Fitting a minibinder to a bacterial pleckstrin homology domain

The site on this target, a pleckstrin homology domain-containing protein from Microbacteriaceae, posed a mixed chemical problem. Leucines and aromatic rings offered greasy surface to cover, but among them lay charged side chains and exposed backbone, which are costly to take out of water without a polar partner. A 94-residue minibinder had to satisfy both kinds of surface at once.

Target sequence: MSNRNTLVIDGDLLRVRPRGLDRFWCFRRELAVPLASISEVRVLPKKGVARGLRTLGLDLGFKISGTYYAEGSVNFWNYRAAGPLLAITLAPAQEGFTHLFLSVGDPEELRERIEKARAARR

Starting binder sequence: HKYKYKFFKDEDEGGLFLIEGNKLIKAAVGFEELPNGYIHVPIQVNIYKLDGKKIKRQVSTENFEKEFKKEKTDYDEIVEYLLDKVDEVIKKNQ

Folding the sequences together gives this model.
Amino acid sequence: MSNRNTLVIDGDLLRVRPRGLDRFWCFRRELAVPLASISEVRVLPKKGVARGLRTLGLDLGFKISGTYYAEGSVNFWNYRAAGPLLAITLAPAQEGFTHLFLSVGDPEELRERIEKARAARR
Amino acid sequence: HKYKYKFFKDEDEGGLFLIEGNKLIKAAVGFEELPNGYIHVPIQVNIYKLDGKKIKRQVSTENFEKEFKKEKTDYDEIVEYLLDKVDEVIKKNQ
């Protein structure tokens, strides 16, 4: 299971930090979003997610990093095969991103942690 | 004349970048083990035009790939492959 992002719940924020080289391929060290802006957190198979067109980033096939446009939204990817991804939907969009599609070590555990943090902050 | 690349490596991938004039070259190499005893080594080389410190546009994207026998492959061979392809793309875009 590919762990390409460190996610930190920091007060009212979720901080997403690409690991290692992925900081470079994503053109960023961190994306911080308010927990209040997270409208949905899901664990999805990669095949169930439309990647779309790359604007800035890297696509090696098994590895997808950077900024992508699909179905009317601009989305952040940092994914390395194989396995499911953590999908975070933002409403309103943050830094222009509507969806985050992330490889993490334990997607279900992290989804549950984010959901608990969202509930505690409501 | 003088340009500098920074090579870096993580678990199953490597990469480099260099700045030459108003261009930023970013190249990545991946490592994907295949069931047949080979390693699939894709490379993507991207060239971006800079305006100051900002990326103005992507100029070029080139993809390469090669399979290496697992028991014969060392890190230096993969780095040489990456560097050869980066040099090729730079030469193409002069």

The structures and binding effects described here, however plausible, were computed and not measured.

The starting binder presented a set of strands to the target's helical Leu21, Phe24 and Trp25, the neighbouring Phe27, and the stretch from Arg54 to Lys63. Each mutant carried one swap made in the running best, initially the starting design, and was compared with it.

Here Phe8Tyr, in the binder's first strand, was examined. Predicted binding was diminished by it. The phenylalanine had rested against target Leu21, Phe24 and Trp25, whereas the mutant could not be docked with confidence. A hydroxyl may have been unwelcome in so greasy a patch.

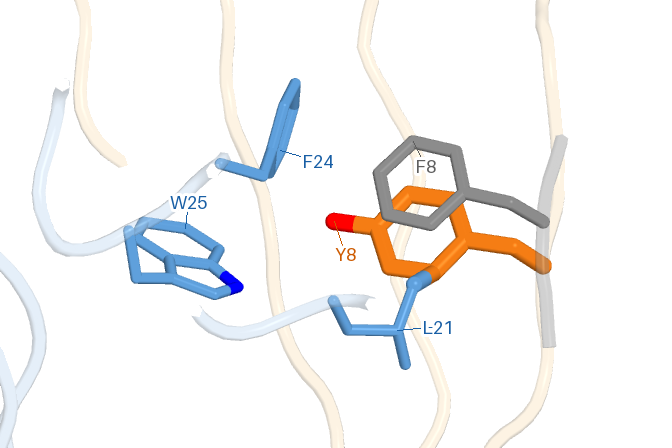
Phe8Tyr beside target Leu21, Phe24 and Trp25, with the old side chain gray, the new one orange and target residues blue. Each close-up shows one of several predicted models, with close polar atoms joined by dashes; the description keeps to bonds found in a majority of the models.

Following Phe31Tyr, in the third strand, the complex showed essentially unchanged predicted binding. The old ring had only grazed target Phe62, and the new one grazed Phe62 and Arg80. Binder Asp10 picked up a hydrogen bond to the backbone of target Leu21, without evident benefit, and the swap was not kept.

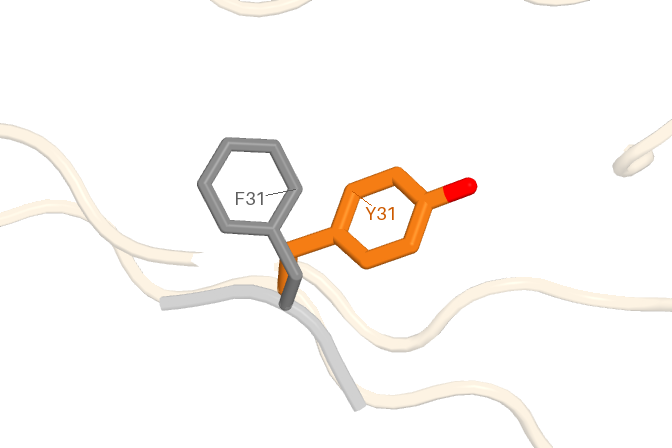
Phe31Tyr, with no target residue near enough to draw.

With Gln58Tyr applied to the fifth strand, binding was expected to be maintained. The glutamine's hydrogen bond to target Arg54 gave way to a light touch on Arg54 and Thr55, and the same bond from binder Asp10 appeared. The glutamine's bond thus seemed dispensable or compensated, but the running best stayed as it was.

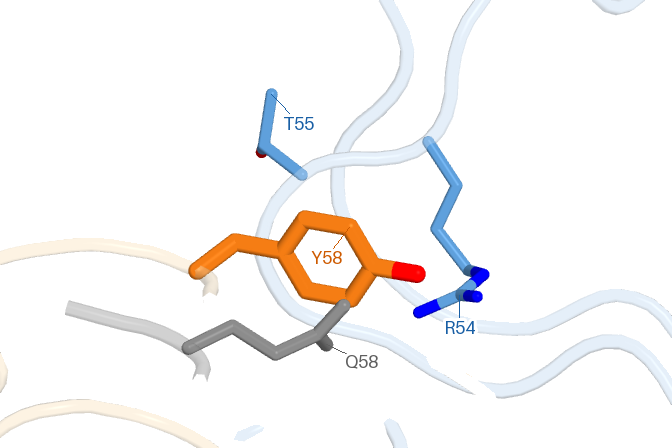
Gln58Tyr with target Arg54 and Thr55.

Next Glu32Asp, in the third strand, was examined. It lowered predicted binding. The glutamate had lain against target Phe62, and the mutant had no reliable binding mode. Aspartate keeps the charge but loses a methylene, so it probably offered the ring less nonpolar surface.

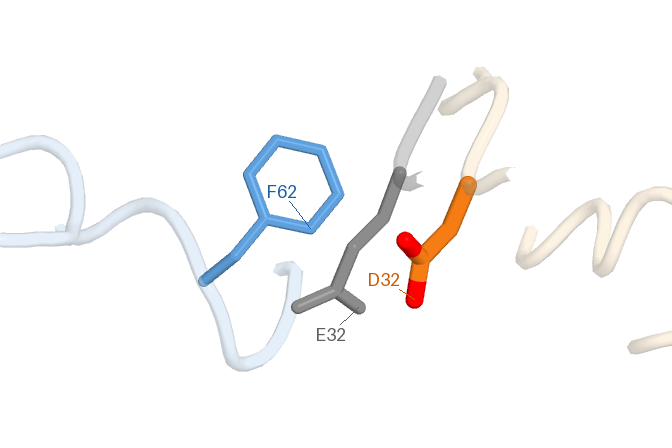
Glu32Asp with target Phe62.

Following Gly14Ala, in the second strand, the modelled complex showed improved binding, and this mutant became the running best. The glycine had just brushed target Trp25, and the alanine made no persistent target contact. Elsewhere, binder Asn46 gained a hydrogen bond to the backbone of target Gly57, and binder Ile55 settled against target Leu56. The benefit looked indirect, perhaps because alanine restricts a backbone that glycine leaves flexible.

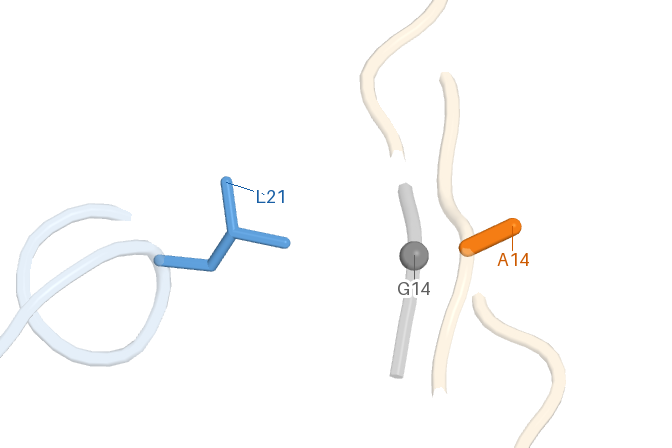
Gly14Ala with target Leu21.

With Gly30Tyr applied to the third strand, predicted binding was reduced. Where glycine had skimmed target Leu60 and Phe62, tyrosine pressed on both and on Leu58, Lys63 and Arg80. Binder Glu13, however, traded its salt bridges to target Lys63 and Arg80 for one to Arg4, and binder Glu32 left target Phe62. Despite some added packing nearby, the ring apparently displaced more useful interactions than it supplied.

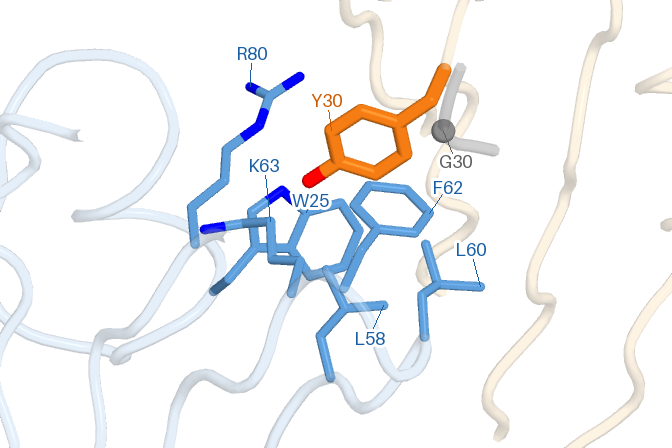
Gly30Tyr among target Trp25, Leu58, Leu60, Phe62, Lys63 and Arg80.

Here Tyr48His, in the fourth strand, was examined. Computed binding was greatly diminished by it. The tyrosine had packed against target Phe27 and Leu56, and with histidine no trustworthy complex emerged. The smaller, more polar ring was probably a poor cover for these hydrophobic side chains.

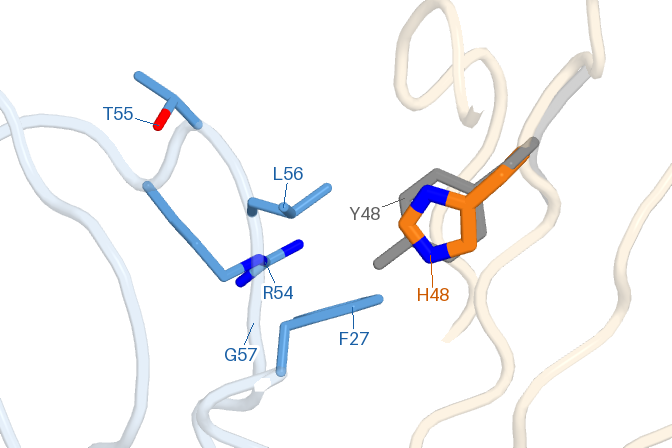
Tyr48His with target Phe27, Arg54, Thr55, Leu56 and Gly57.

Following Glu32Ile, predicted binding was about the same, and the glutamate was retained. Isoleucine leaned on target Phe62 just as glutamate had. Taken with the aspartate mutant, this suggested that the position needed enough hydrocarbon to meet the ring and had little use for the charge.

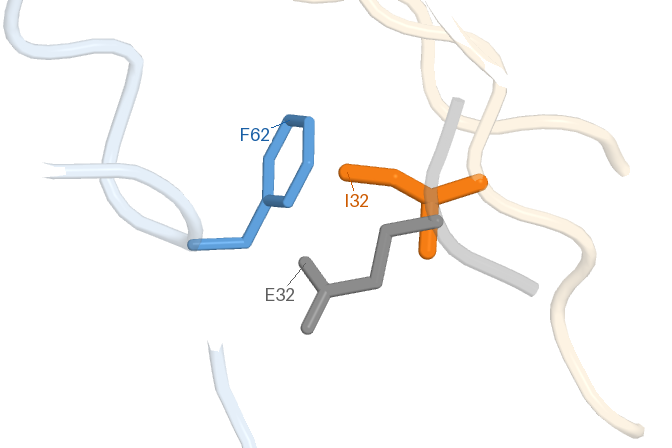
Glu32Ile with target Phe62.

With Phe8Met applied, binding was predicted to be enhanced, and the swap joined Gly14Ala in the running best. The phenylalanine had by then been touching target Leu21 and Phe24, and methionine reached Trp25 as well. A flexible nonpolar chain may have followed this uneven surface better than either rigid ring, phenylalanine or tyrosine.

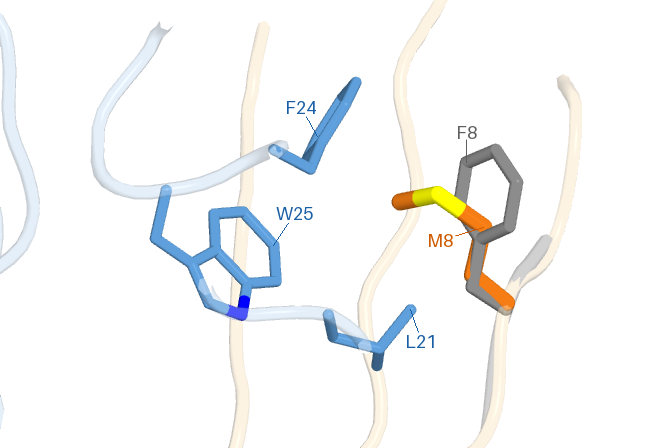
Phe8Met with target Leu21, Phe24 and Trp25.

Gly30Val was then examined. Modelled binding was weakened by it. Valine turned the glycine's glancing contact with target Leu60 and Phe62 into packing and also reached Lys63 and Arg80. Binder Met8 lost target Trp25, though, and binder Glu13 lost both its packing on target Leu21 and its hydrogen bond to Trp25. Even this modest bulk seemed to push the binder off the helical patch.

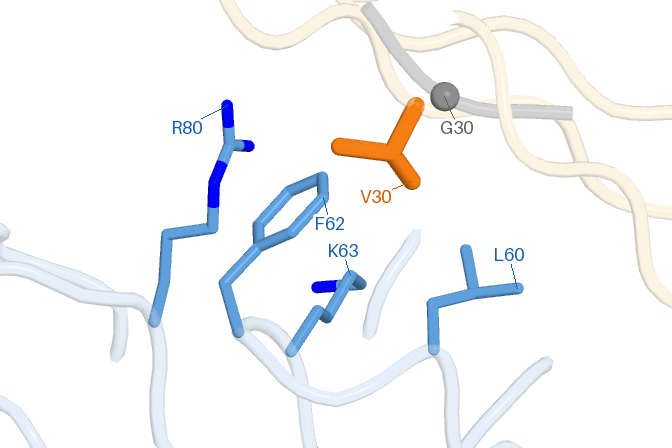
Gly30Val with target Leu60, Phe62, Lys63 and Arg80.

Following Glu20Ile, in the second strand, the complex showed no real change in predicted binding. Neither side chain had lasting contact with the target, so exchanging charge for grease had little to act on. The swap was left behind.

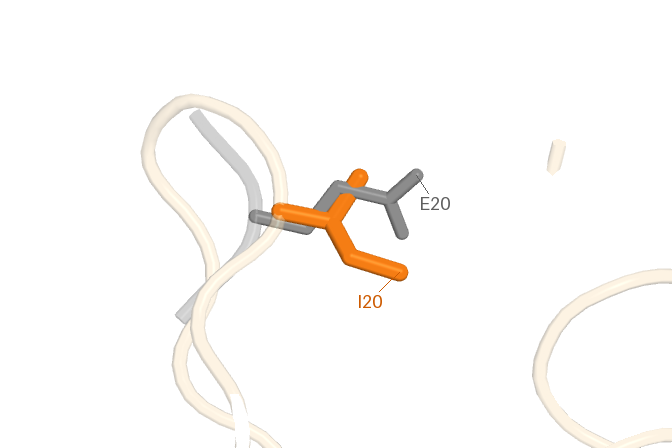
Glu20Ile, with no target residue within drawing range.

With Pro42Ala applied to the fourth strand, computed binding was enhanced, making this the running best. Alanine kept the proline's packing against target Leu60 and Phe62. Around it, binder His40 came onto target Phe62, the backbone of binder Phe31 hydrogen-bonded to target Arg80, and binder Asn63 bonded to the backbone of target Asp59, although binder Lys26 stopped packing on target Phe24. Proline lacks an amide hydrogen and distorts strands, so a small, ordinary residue may have let the sheet seat more closely.

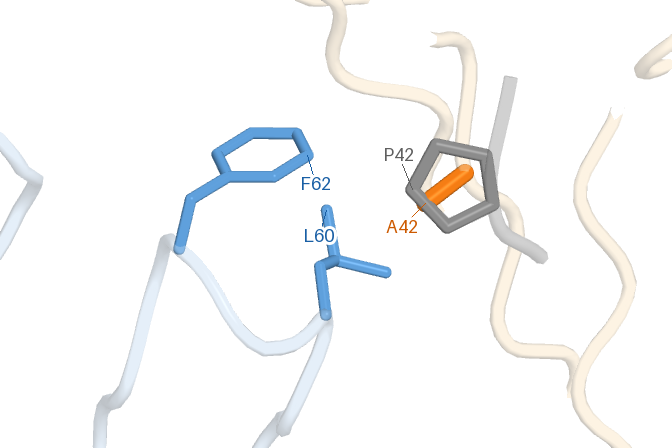
Pro42Ala with target Leu60 and Phe62.

Here Gly30Val was examined again, now alongside Ala42. Predicted binding was diminished by it. The valine once more pressed on target Leu60, Phe62, Lys63 and Arg80. This time binder Glu32 and His40 both lost target Phe62, and binder Gln44 shifted its packing from target Asp59 to Leu60. The particular losses differed, but each larger residue tried here appeared to crowd its neighbours.

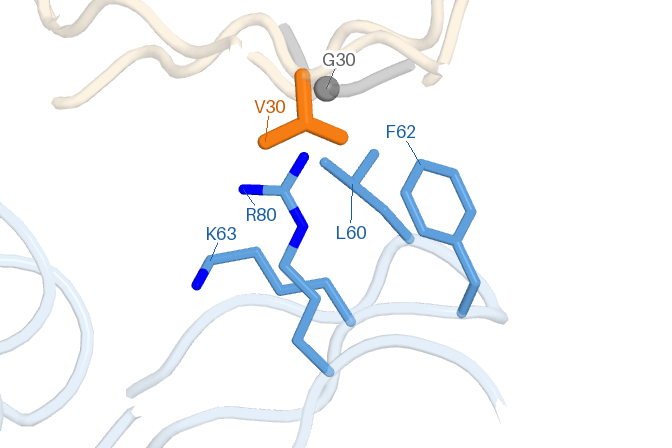
Gly30Val in the Ala42 background, with target Leu60, Phe62, Lys63 and Arg80.

Following Thr61Ser, in the fifth strand, modelled binding was much the same. Serine preserved the threonine's hydrogen bond to target Arg54, so the methyl group seemed to contribute little. The running best kept its threonine.

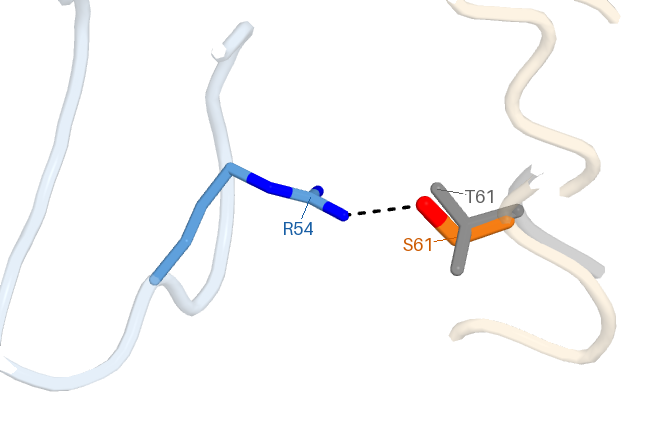
Thr61Ser with target Arg54.

With Gln44Lys applied to the fourth strand, predicted binding was sharply reduced. The glutamine had lain along target Leu58 and Asp59 and hydrogen-bonded to the Asp59 backbone, whereas the mutant could not be placed with confidence. A lysine near an aspartate might look attractive, but it probably could not reproduce the neutral amide's fit against the main chain.

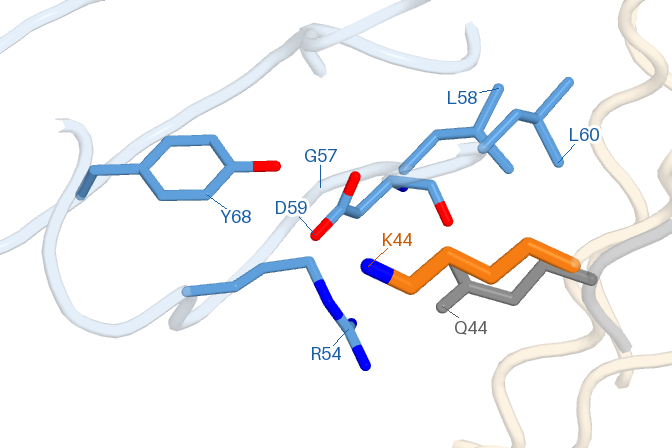
Gln44Lys laid onto the earlier design's pose, with target Arg54, Gly57, Leu58, Asp59, Leu60 and Tyr68.

Next Glu11Gly, in the loop between the first two strands, was examined. It lowered computed binding. The glutamate had packed against target Arg4 and formed a salt bridge with it, while its backbone hydrogen-bonded to target Arg80. Glycine held none of these, and binder Glu13 lost its bond to target Trp25. New contacts from binder Asp10 to the target's Leu21 backbone and from binder Lys26 to target Phe24 did not compensate. Both the missing charge and a looser loop could have contributed.

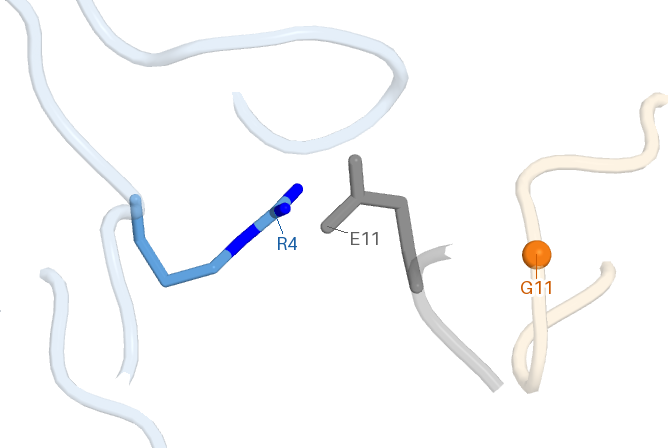
Glu11Gly with target Arg4.

Following Ala42Met, the complex showed severely impaired predicted binding. Methionine still packed on target Leu60 and Phe62, but binder His40 lost target Phe62 and binder Asn63 lost its bond to the target's Asp59 backbone. Both contacts had arrived with alanine, which suggested that the longer chain propped the surfaces apart.

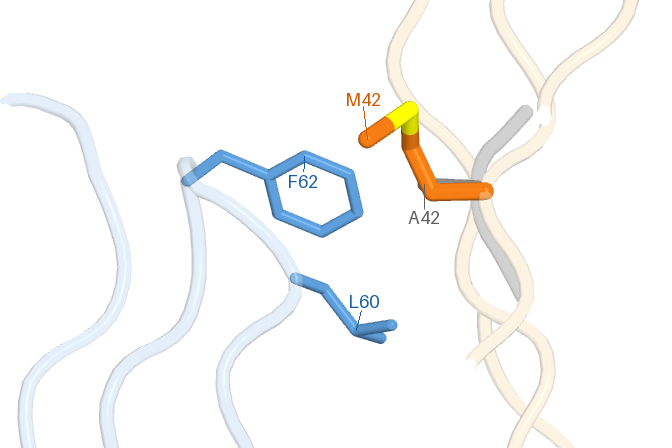
Ala42Met with target Leu60 and Phe62.

With Gln44Ala applied, binding was expected to be greatly reduced. Alanine only skimmed target Leu58, Asp59 and Leu60, and the hydrogen bond to the Asp59 backbone was gone. New packing of binder Thr61 on target Arg54 did not make up for it. Since lysine had also fared badly, this position seemed to need glutamine's combination of reach and neutral hydrogen bonding.

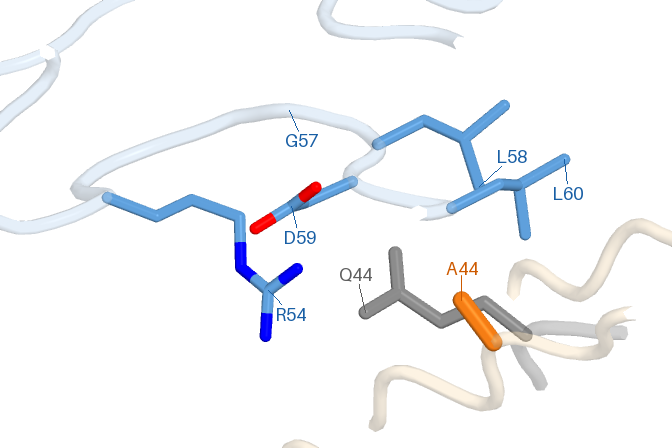
Gln44Ala with target Arg54, Gly57, Leu58, Asp59 and Leu60.

Here Lys26Thr, in the third strand, was examined. Predicted binding was diminished by it. The lysine had hydrogen-bonded to the backbone of target Phe24 and lain against Phe27, while threonine, apparently too short, only grazed Phe27. Binder Leu24 moved onto that ring, and binder Tyr48 left it, gaining hydrogen bonds to target Arg54 and the Gly57 backbone. Binder Glu13 also lost its links to target Trp25 and Arg80, so the disturbance spread well beyond the swap.

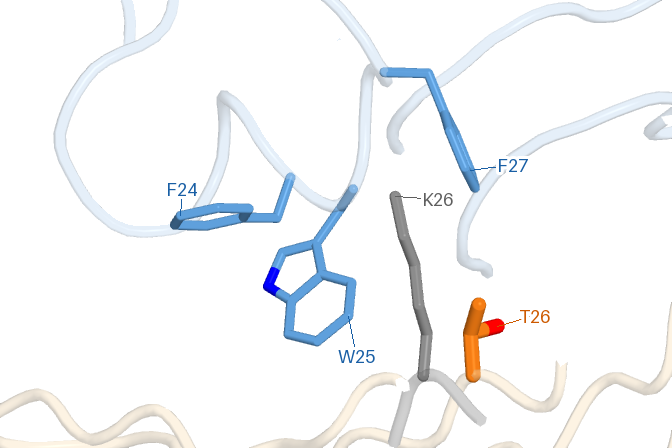
Lys26Thr with target Phe24, Trp25 and Phe27.

The best design overall carried Gly14Ala, Phe8Met and Pro42Ala. It was predicted to bind far better than the starting design, with a confidently modelled interface.

Final binder sequence: HKYKYKFMKDEDEAGLFLIEGNKLIKAAVGFEELPNGYIHVAIQVNIYKLDGKKIKRQVSTENFEKEFKKEKTDYDEIVEYLLDKVDEVIKKNQ

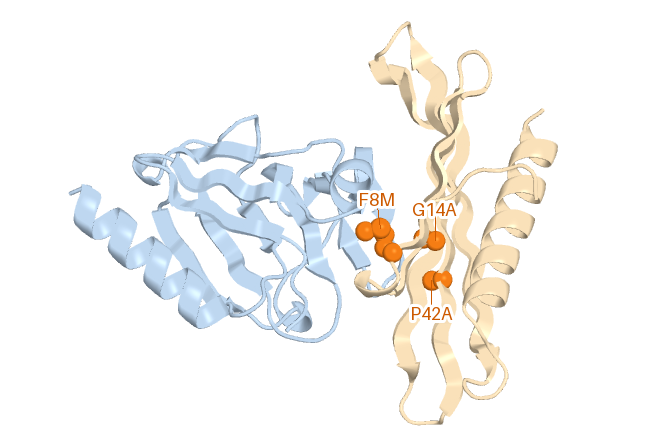
The whole final complex, with the target pale blue, the binder pale orange and side chains that differ from the start as orange spheres.

For this target, the predictions favored a binder anchored by Gln44 against the target's Leu58 and Asp59 backbone, and by Tyr48 over target Phe27 and Leu56. They also favored the long Lys26 reaching the target's Phe24 backbone, and an acidic Glu11 facing target Arg4. Binder Glu13 bridged to target Lys63 and Arg80 and often lost contacts in poorer mutants, though it was never swapped itself. Binder position 8 did best with flexible, nonpolar methionine, which in the final model packed only on target Leu21, while binder Phe17 covered target Leu21, Phe24 and Trp25.

Opposite target Leu60 and Phe62, the predictions favored small binder residues, glycine at 30 and alanine at 42, with enough hydrocarbon at 32 to meet the ring. Alanine was preferred to glycine at binder position 14, and positions 20, 31, 58 and 61 tolerated the swaps tried. The changes to avoid were bulk at 30 or 42, tyrosine at 8, histidine at 48, shorter side chains at 11, 26 or 32, and lysine or alanine in place of Gln44.